Student: The target is a DnaD domain-containing protein from Bacillales, and the binder is a small three-helix protein.
Target sequence: MTKDKKGRKKVHRKVIHGTTPVERFQEIHGMTVEEWNEQQFKAKTGMTPEEWYTKQVKSTTPLDFIKEHYDTVTEDDIKLVKDLQLLGLKDGVINVLLDYVEIFSRIGMVHPLVREMGKNWHKENILTVEKAMVFVREEHKKYKESSEK
Starting binder: SPSSEREARQIRALLEFLLELVRRGEVDPEVKNFIKYARRAVDQFAEKVPPEEAEELKRLIKEVEAEFERRARRERRRRRR

Tutor: Every structure and every binding result we discuss is a computer prediction; none has been measured.

Student: Trial 1 pairs R9→E with L21→R, both on the binder's helix 1. R9 has no steady contact with the target, and L21 only brushes target F104. True or false: the R9→E, L21→R variant would outperform the baseline in binding the target?

Tutor: True, it is predicted to outperform it. R21 now lies against target F104, while E9 still touches nothing. Perhaps the longer, charged arginine suits this exposed edge better than leucine, though the edits aren't separated. Both are carried forward.

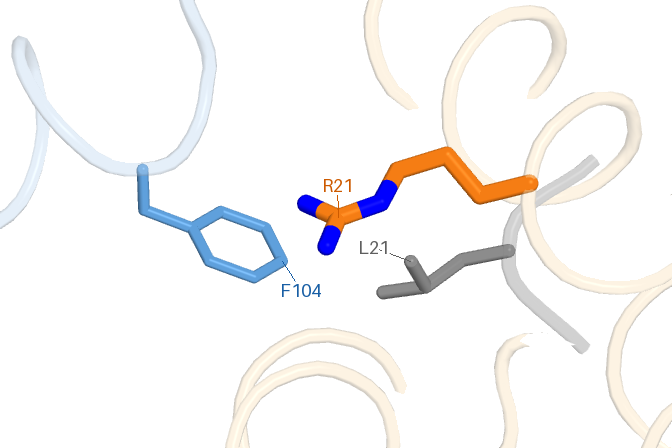
Close-up of L21→R, with the old side chain gray, the new one orange and the target's F104 blue. The close-ups each come from a single predicted structure, whose polar contacts are dashed; a bond that most other predictions lack is treated as absent in the text.

Student: Trial 2 is Q10→R with L14→W, also on helix 1. Q10 rests on target V110, H111 and P112 and hydrogen-bonds to the backbone of H111; L14 sits against V110 and L113. Briefly: Q10→R, L14→W and binding?

Tutor: Impairs it, by a wide margin in the predictions. The model can't place this variant reliably, so there are no new contacts to read. A bulky tryptophan and a charged arginine may both fit poorly on this largely nonpolar patch. Both edits are dropped.

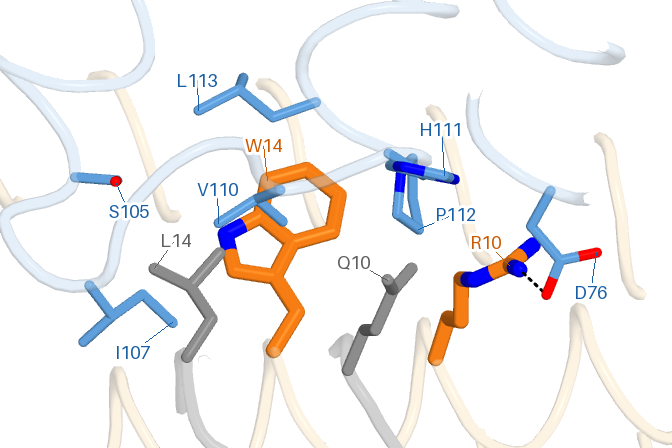
Close-up of Q10→R and L14→W beside target residues including V110, H111, P112 and L113.

Student: Trial 3 is Q10→M with R40→Q. Q10's contacts are as before, and R40, on helix 2, lies along target E116. Is binding to the target preserved, improved, or reduced following these edits?

Tutor: Reduced, according to the model. M10 still covers target V110, H111 and P112, and Q40 still touches E116. What disappears is the hydrogen bond to H111's backbone, which methionine's side chain can't replace; that may be the cost. Losing R40's positive charge beside acidic E116 could matter too. The baseline stands.

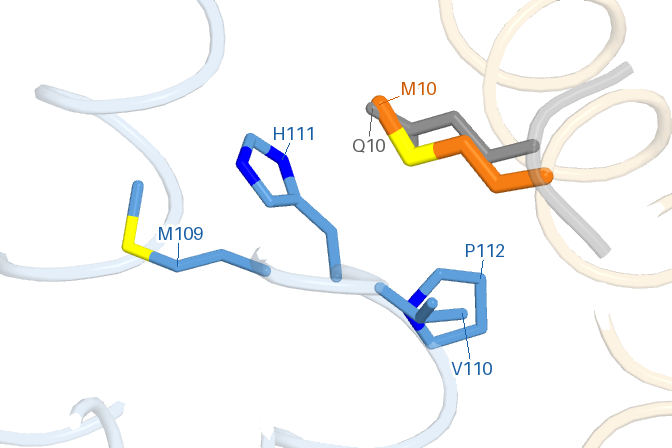
Close-up of Q10→M, with target M109, V110, H111 and P112.

Student: Trial 4 is I11→L with F34→Y. On helix 1, I11 just grazes target V110. On helix 2, F34 is in among target Y100, F104, L113 and M117. What is the expected affinity change for this variant?

Tutor: A decrease, and a large one. Y34 keeps F104, L113 and M117 and gains a hydrogen bond to the backbone of target S105, but gives up Y100. L11 merely grazes P112. A likely reason is that tyrosine's hydroxyl is unwelcome in a mostly nonpolar pocket, although I11→L isn't ruled out. Neither edit is kept.

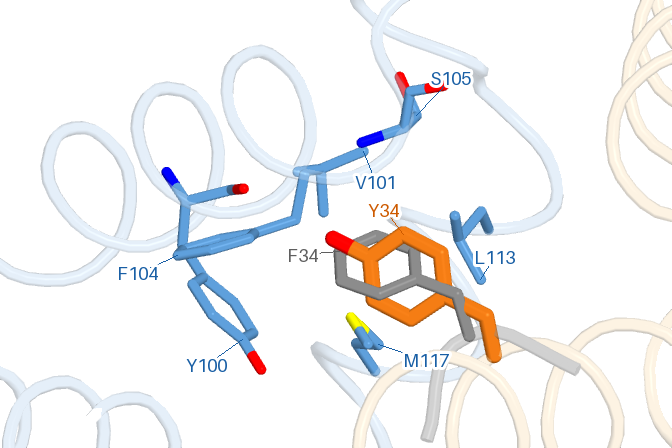
Close-up of F34→Y, with target Y100, V101, F104, S105, L113 and M117.

Student: Trial 5 is R6→H with R79→P. R6, on helix 1, forms a salt bridge with target D76. R79, on helix 3, has no steady contact. True or false: with these edits, the binder no longer binds the target as well as the baseline?

Tutor: True, it is expected to bind less well. H6 still lies against D76, but the salt bridge is gone, and P79 touches nothing. Histidine is a weaker partner for an acid than arginine, which probably contributes. Both edits are set aside.

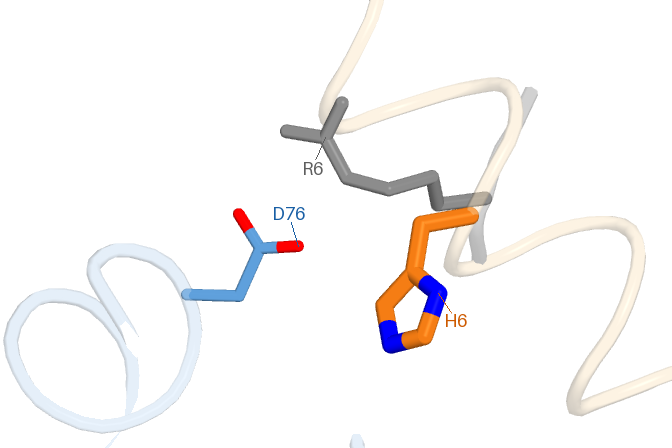
Close-up of R6→H, with target D76.

Student: Trial 6 is I11→T with R21→Y, both on helix 1. I11 grazes target V110, and R21 lies against F104. True or false: this variant would outperform the baseline?

Tutor: False, it is predicted to underperform. Y21 loses steady contact with the target, and T11 only skims P112. Binder L18 also comes away from F104, and A41 from P112. Swapping isoleucine for the smaller, more polar threonine may weaken the nonpolar contact here, but the shares can't be divided. The baseline is unchanged.

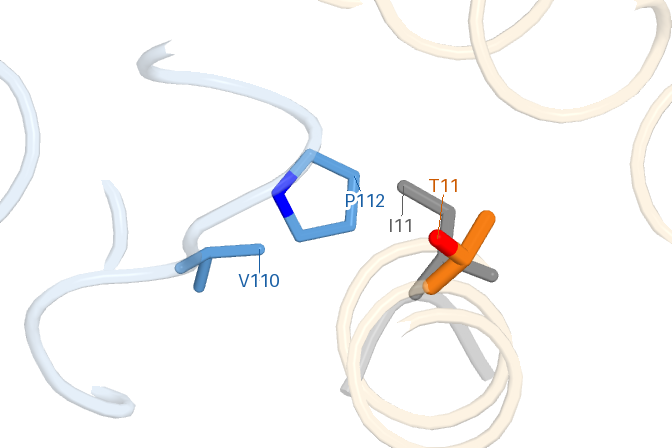
Close-up of I11→T, with target V110 and P112.

Student: Trial 7 is E7→S with V31→R. On helix 1, E7 touches target P112 and forms a salt bridge with R115. On helix 2, V31 rests on F104. Briefly: E7→S, V31→R and binding?

Tutor: Impairs it, severely by the model's ranking. No dependable pose comes out, so the new contacts are unknown. Serine has no charge to pair with target R115, which is one plausible cause; a charged arginine in place of valine is another. Neither goes forward.

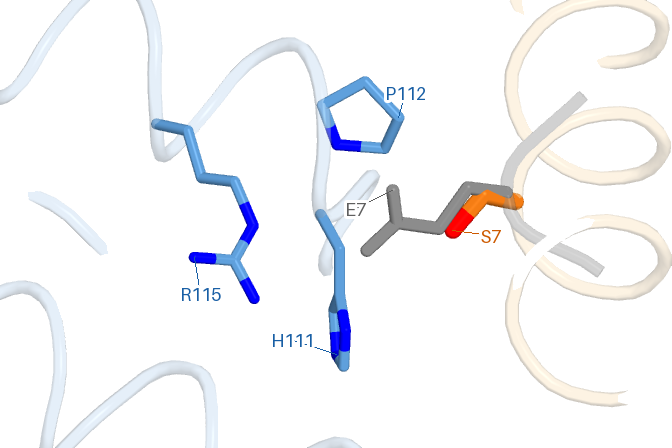
Close-up of E7→S, with target H111, P112 and R115.

Student: Trial 8 is R21→E with E30→D. R21 lies against target F104, and so does E30, from helix 2. Is binding preserved, improved, or reduced?

Tutor: Reduced, in the model's estimate. Yet E21 forms a salt bridge with target R106, and D30 hydrogen-bonds to Y100 while still touching F104. On paper those contacts look good, so they don't explain the drop. The baseline holds.

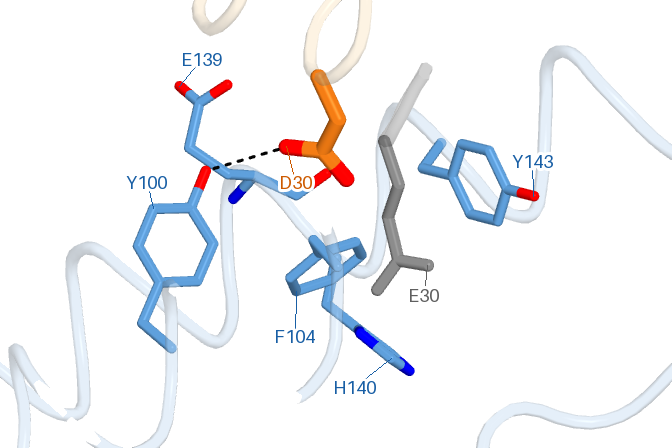
Close-up of E30→D, with target Y100, F104, E139, H140 and Y143.

Student: Trial 9 is E30→F with Y37→R, both on helix 2. E30 lies on target F104. Y37 touches L113, E116, M117 and N120, with a hydrogen bond to N120. What is the expected affinity change?

Tutor: A decrease, again a large one. The predicted placement is too uncertain to read contacts from. Arginine lacks the aromatic ring that tyrosine lays over this mixed surface, so Y37→R may be costly, but this trial can't tell it from E30→F. Both are dropped.

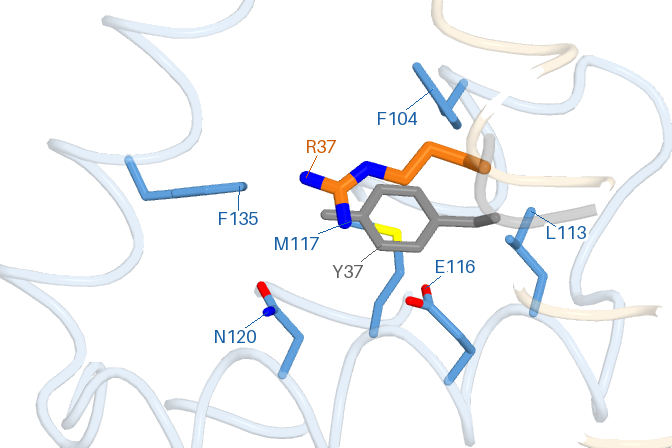
Close-up of Y37→R, with target F104, L113, E116, M117, N120 and F135.

Student: Trial 10 is P29→E with F45→Y, on helix 2. P29 rests on target Y143, and F45 on P112. True or false: with these edits, the binder no longer binds the target as well as the baseline?

Tutor: False; it is predicted to bind better now. E29 moves onto target K142, and Y45 stays on P112. An acid beside a lysine is a sensible charge match, though F45→Y may share the credit. Both edits join the baseline.

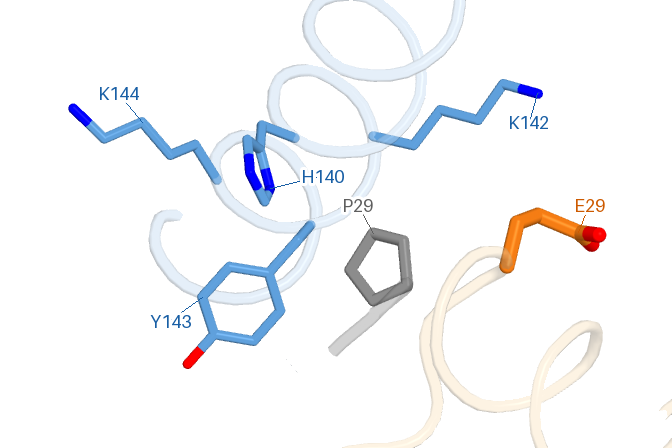
Close-up of P29→E, with target H140, K142, Y143 and K144.

Student: Trial 11 is S3→Q with F17→E, on helix 1. S3 scarcely reaches target D76, while F17 lies against F104 and S105. True or false: this variant would outperform the baseline?

Tutor: True, the model expects it to outperform it. Q3 reaches target K79, and E17 settles on I107. Binder R21 now touches R106 as well, with R24 also nearby, so positive charges crowd together. The new acid may ease that crowding, but Q3 could be helping too. Both edits are carried forward.

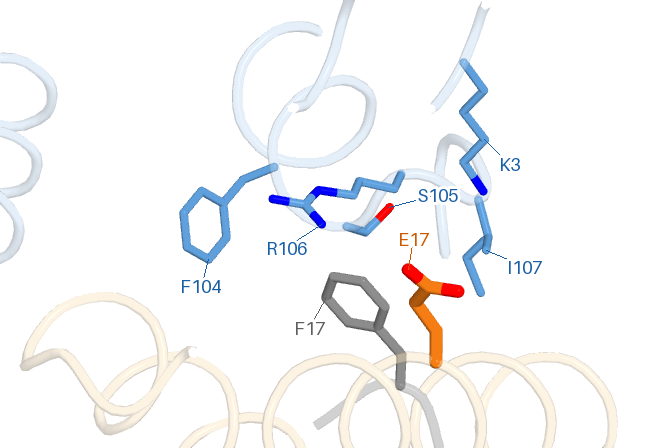
Close-up of F17→E, with target K3, F104, S105, R106 and I107.

Student: Trial 12 is D28→R with R79→W. D28, in the loop before helix 2, touches target Y143. R79, on helix 3, now lies on S146 and K149 and hydrogen-bonds to S146's backbone. Briefly: D28→R, R79→W and binding?

Tutor: Impairs it, the predictions say. R28 keeps Y143 and picks up S146, including a hydrogen bond to its backbone, but W79 touches nothing steadily. E29 also loses target K142, and E30 loses Y100 and its hydrogen bond to H140. Putting a base near target K142 may be a poor charge match. The baseline stays.

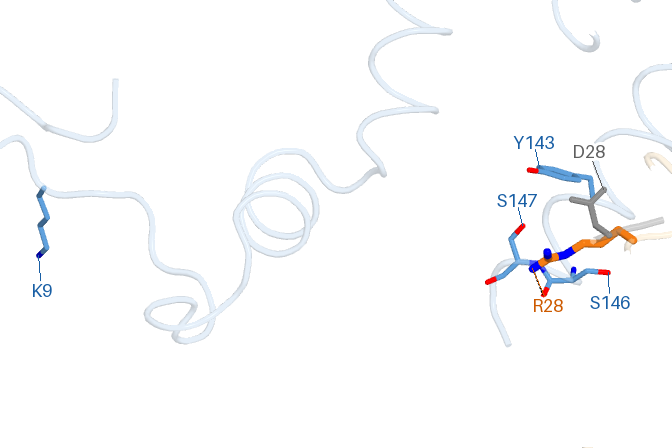
Close-up of D28→R, with target K9, Y143, S146 and S147.

Student: Trial 13 is R6→Y with R21→E. R6 holds its salt bridge with target D76. R21 lies on F104 and R106 and hydrogen-bonds to F104's backbone. Is binding preserved, improved, or reduced?

Tutor: Reduced, and predicted to be far weaker. Y6 touches D76 and H111 but can't form the salt bridge, and E21 hardly meets F104. Losing both arginines' polar contacts is a reasonable explanation, without saying which matters more. Neither edit is kept.

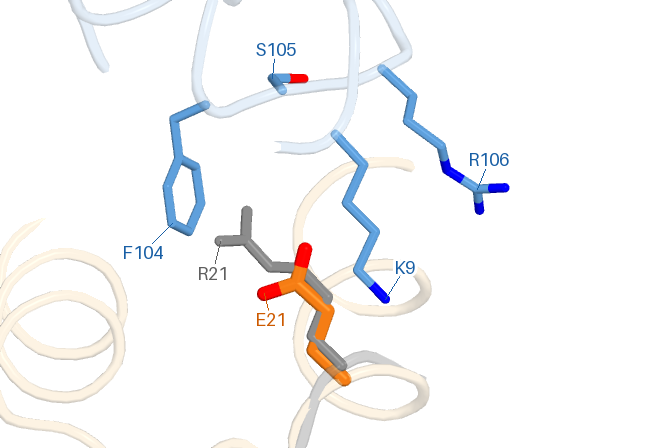
Close-up of R21→E, with target K9, F104, S105 and R106.

Student: Trial 14 is Q10→E with E30→F. Q10 still has V110, H111 and P112, plus the hydrogen bond to H111's backbone. E30 now touches target Y100, F104, E139, H140 and Y143, hydrogen-bonding to Y100 and H140. What is the expected affinity change?

Tutor: None to speak of. E10 keeps the backbone hydrogen bond and adds one to H111's side chain. F30 gives up its hydrogen bonds but still covers Y100, F104, E139 and Y143, so aromatic contact may make up for the lost polar ones. A gain and a loss could also be cancelling. With no advantage, the variant isn't adopted.

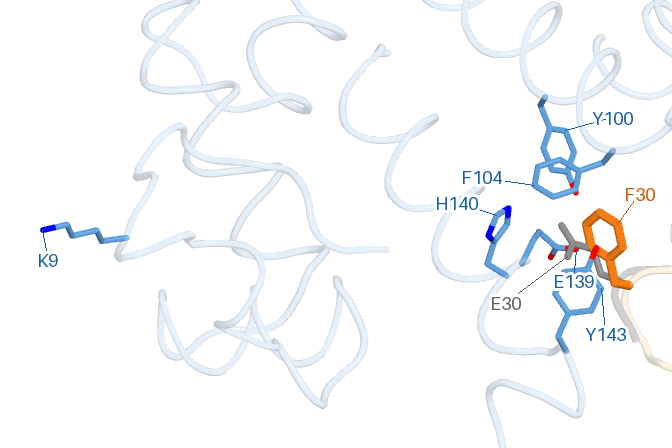
Close-up of E30→F, with target K9, Y100, F104, E139, H140 and Y143.

Student: Trial 15 is E7→R with E30→D. E7 touches target H111 and P112 and pairs with R115; E30 is as just described. True or false: with these edits, the binder no longer binds as well as the baseline?

Tutor: True, it is predicted to bind much less well. R7 switches its salt bridge to target D76, leaving R115 without its acidic partner. D30 keeps only the hydrogen bond to Y100; its shorter side chain probably reaches less of the surface. Either edit could be to blame, and both are dropped.

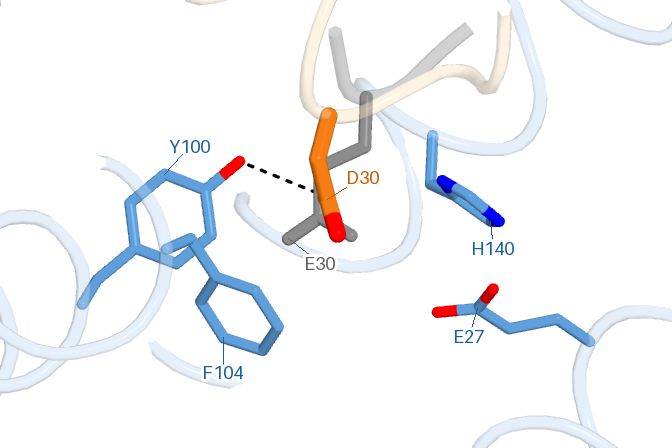
Close-up of E30→D, with the old binder laid onto the new pose and target E27, Y100, F104 and H140 drawn.

Student: Trial 16 is R6→K with E30→R. R6 pairs with target D76, and E30 has the same broad set of contacts. True or false: this variant would outperform the baseline?

Tutor: False, it is predicted to underperform badly. K6 keeps the salt bridge with D76. R30 retains F104 and E139 but loses Y100, H140 and Y143, along with both hydrogen bonds. That makes E30→R the likelier culprit, though not a proven one. The baseline is unchanged.

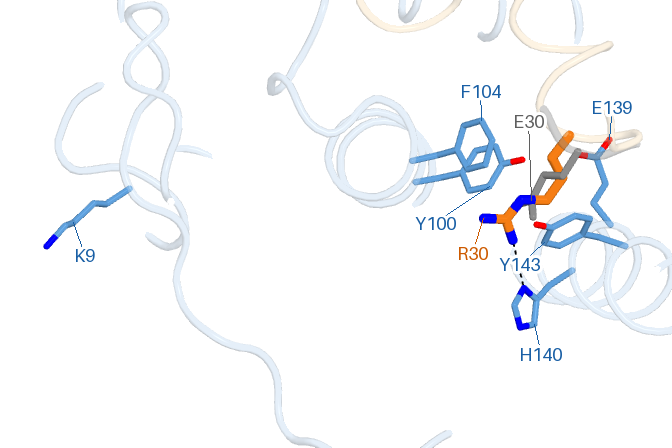
Close-up of E30→R, with target K9, Y100, F104, E139, H140 and Y143.

Student: Trial 17 is Q3→S with R21→L, which puts back the starting residues at both positions. Q3 touches target K79; R21 has F104 and R106, plus the hydrogen bond to F104's backbone. Briefly: Q3→S, R21→L and binding?

Tutor: Impairs it, with a large predicted loss. S3 barely reaches D76, and L21 has no steady contact. Binder E26 also loses its salt bridge with target R106. Leucine can't supply arginine's polar contacts, which probably matters here. Both edits are rejected.

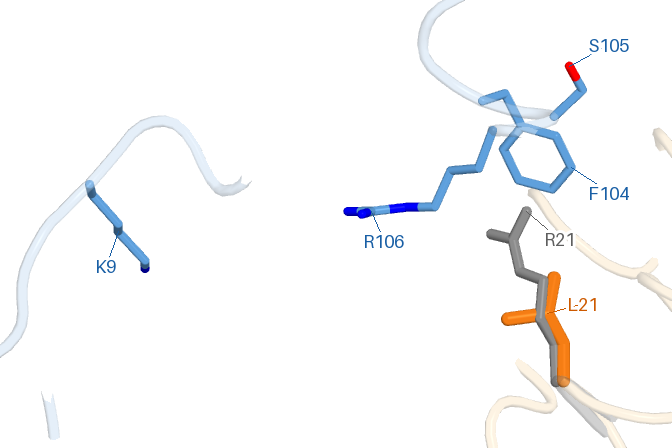
Close-up of R21→L, with target K9, F104, S105 and R106.

Student: So which design comes out on top?

Tutor: The baseline set in trial 11, predicted to bind far better than the start. It carries S3→Q, R9→E, F17→E, L21→R, P29→E and F45→Y.
Final binder: SPQSEREAEQIRALLEELLERVRRGEVDEEVKNFIKYARRAVDQYAEKVPPEEAEELKRLIKEVEAEFERRARRERRRRRR

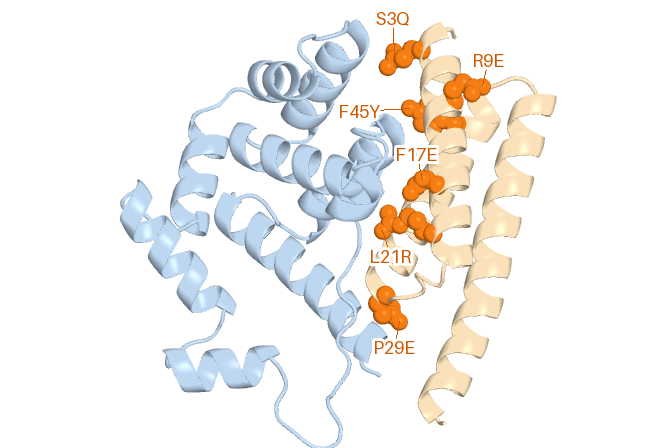
The whole final complex, with the target pale blue, the binder pale orange and the side chains that differ from the start shown as orange spheres.

Student: What does this target want from a binder?

Tutor: The predictions favor a nonpolar and aromatic core with well-matched charges around it. In the core, F34 sits among target Y100, F104, L113 and M117, and Y37 covers the neighboring L113 to N120 stretch. Keep a phenylalanine at 34 and a tyrosine at 37; the variants that changed them fell far behind, though each carried a second edit. L14 and V31 add nonpolar contact, and bulk or charge there is suspect.

Around that core, position 6 favors arginine facing D76, and position 7 favors glutamate facing R115. Position 21 favors arginine: every variant replacing it did worse, always with a partner edit. An acid at 29 suits K142. Position 10 seems to want a polar side chain that can hydrogen-bond to H111's backbone; glutamate may serve as well as glutamine. At 30, glutamate is the safe choice, phenylalanine may be tolerated, and aspartate and arginine appear only in weaker variants.

Avoid trading a charge-paired residue for a neutral or opposite one, and don't trust a new salt bridge by itself: E21 gained one with R106, and its variant still lost ground.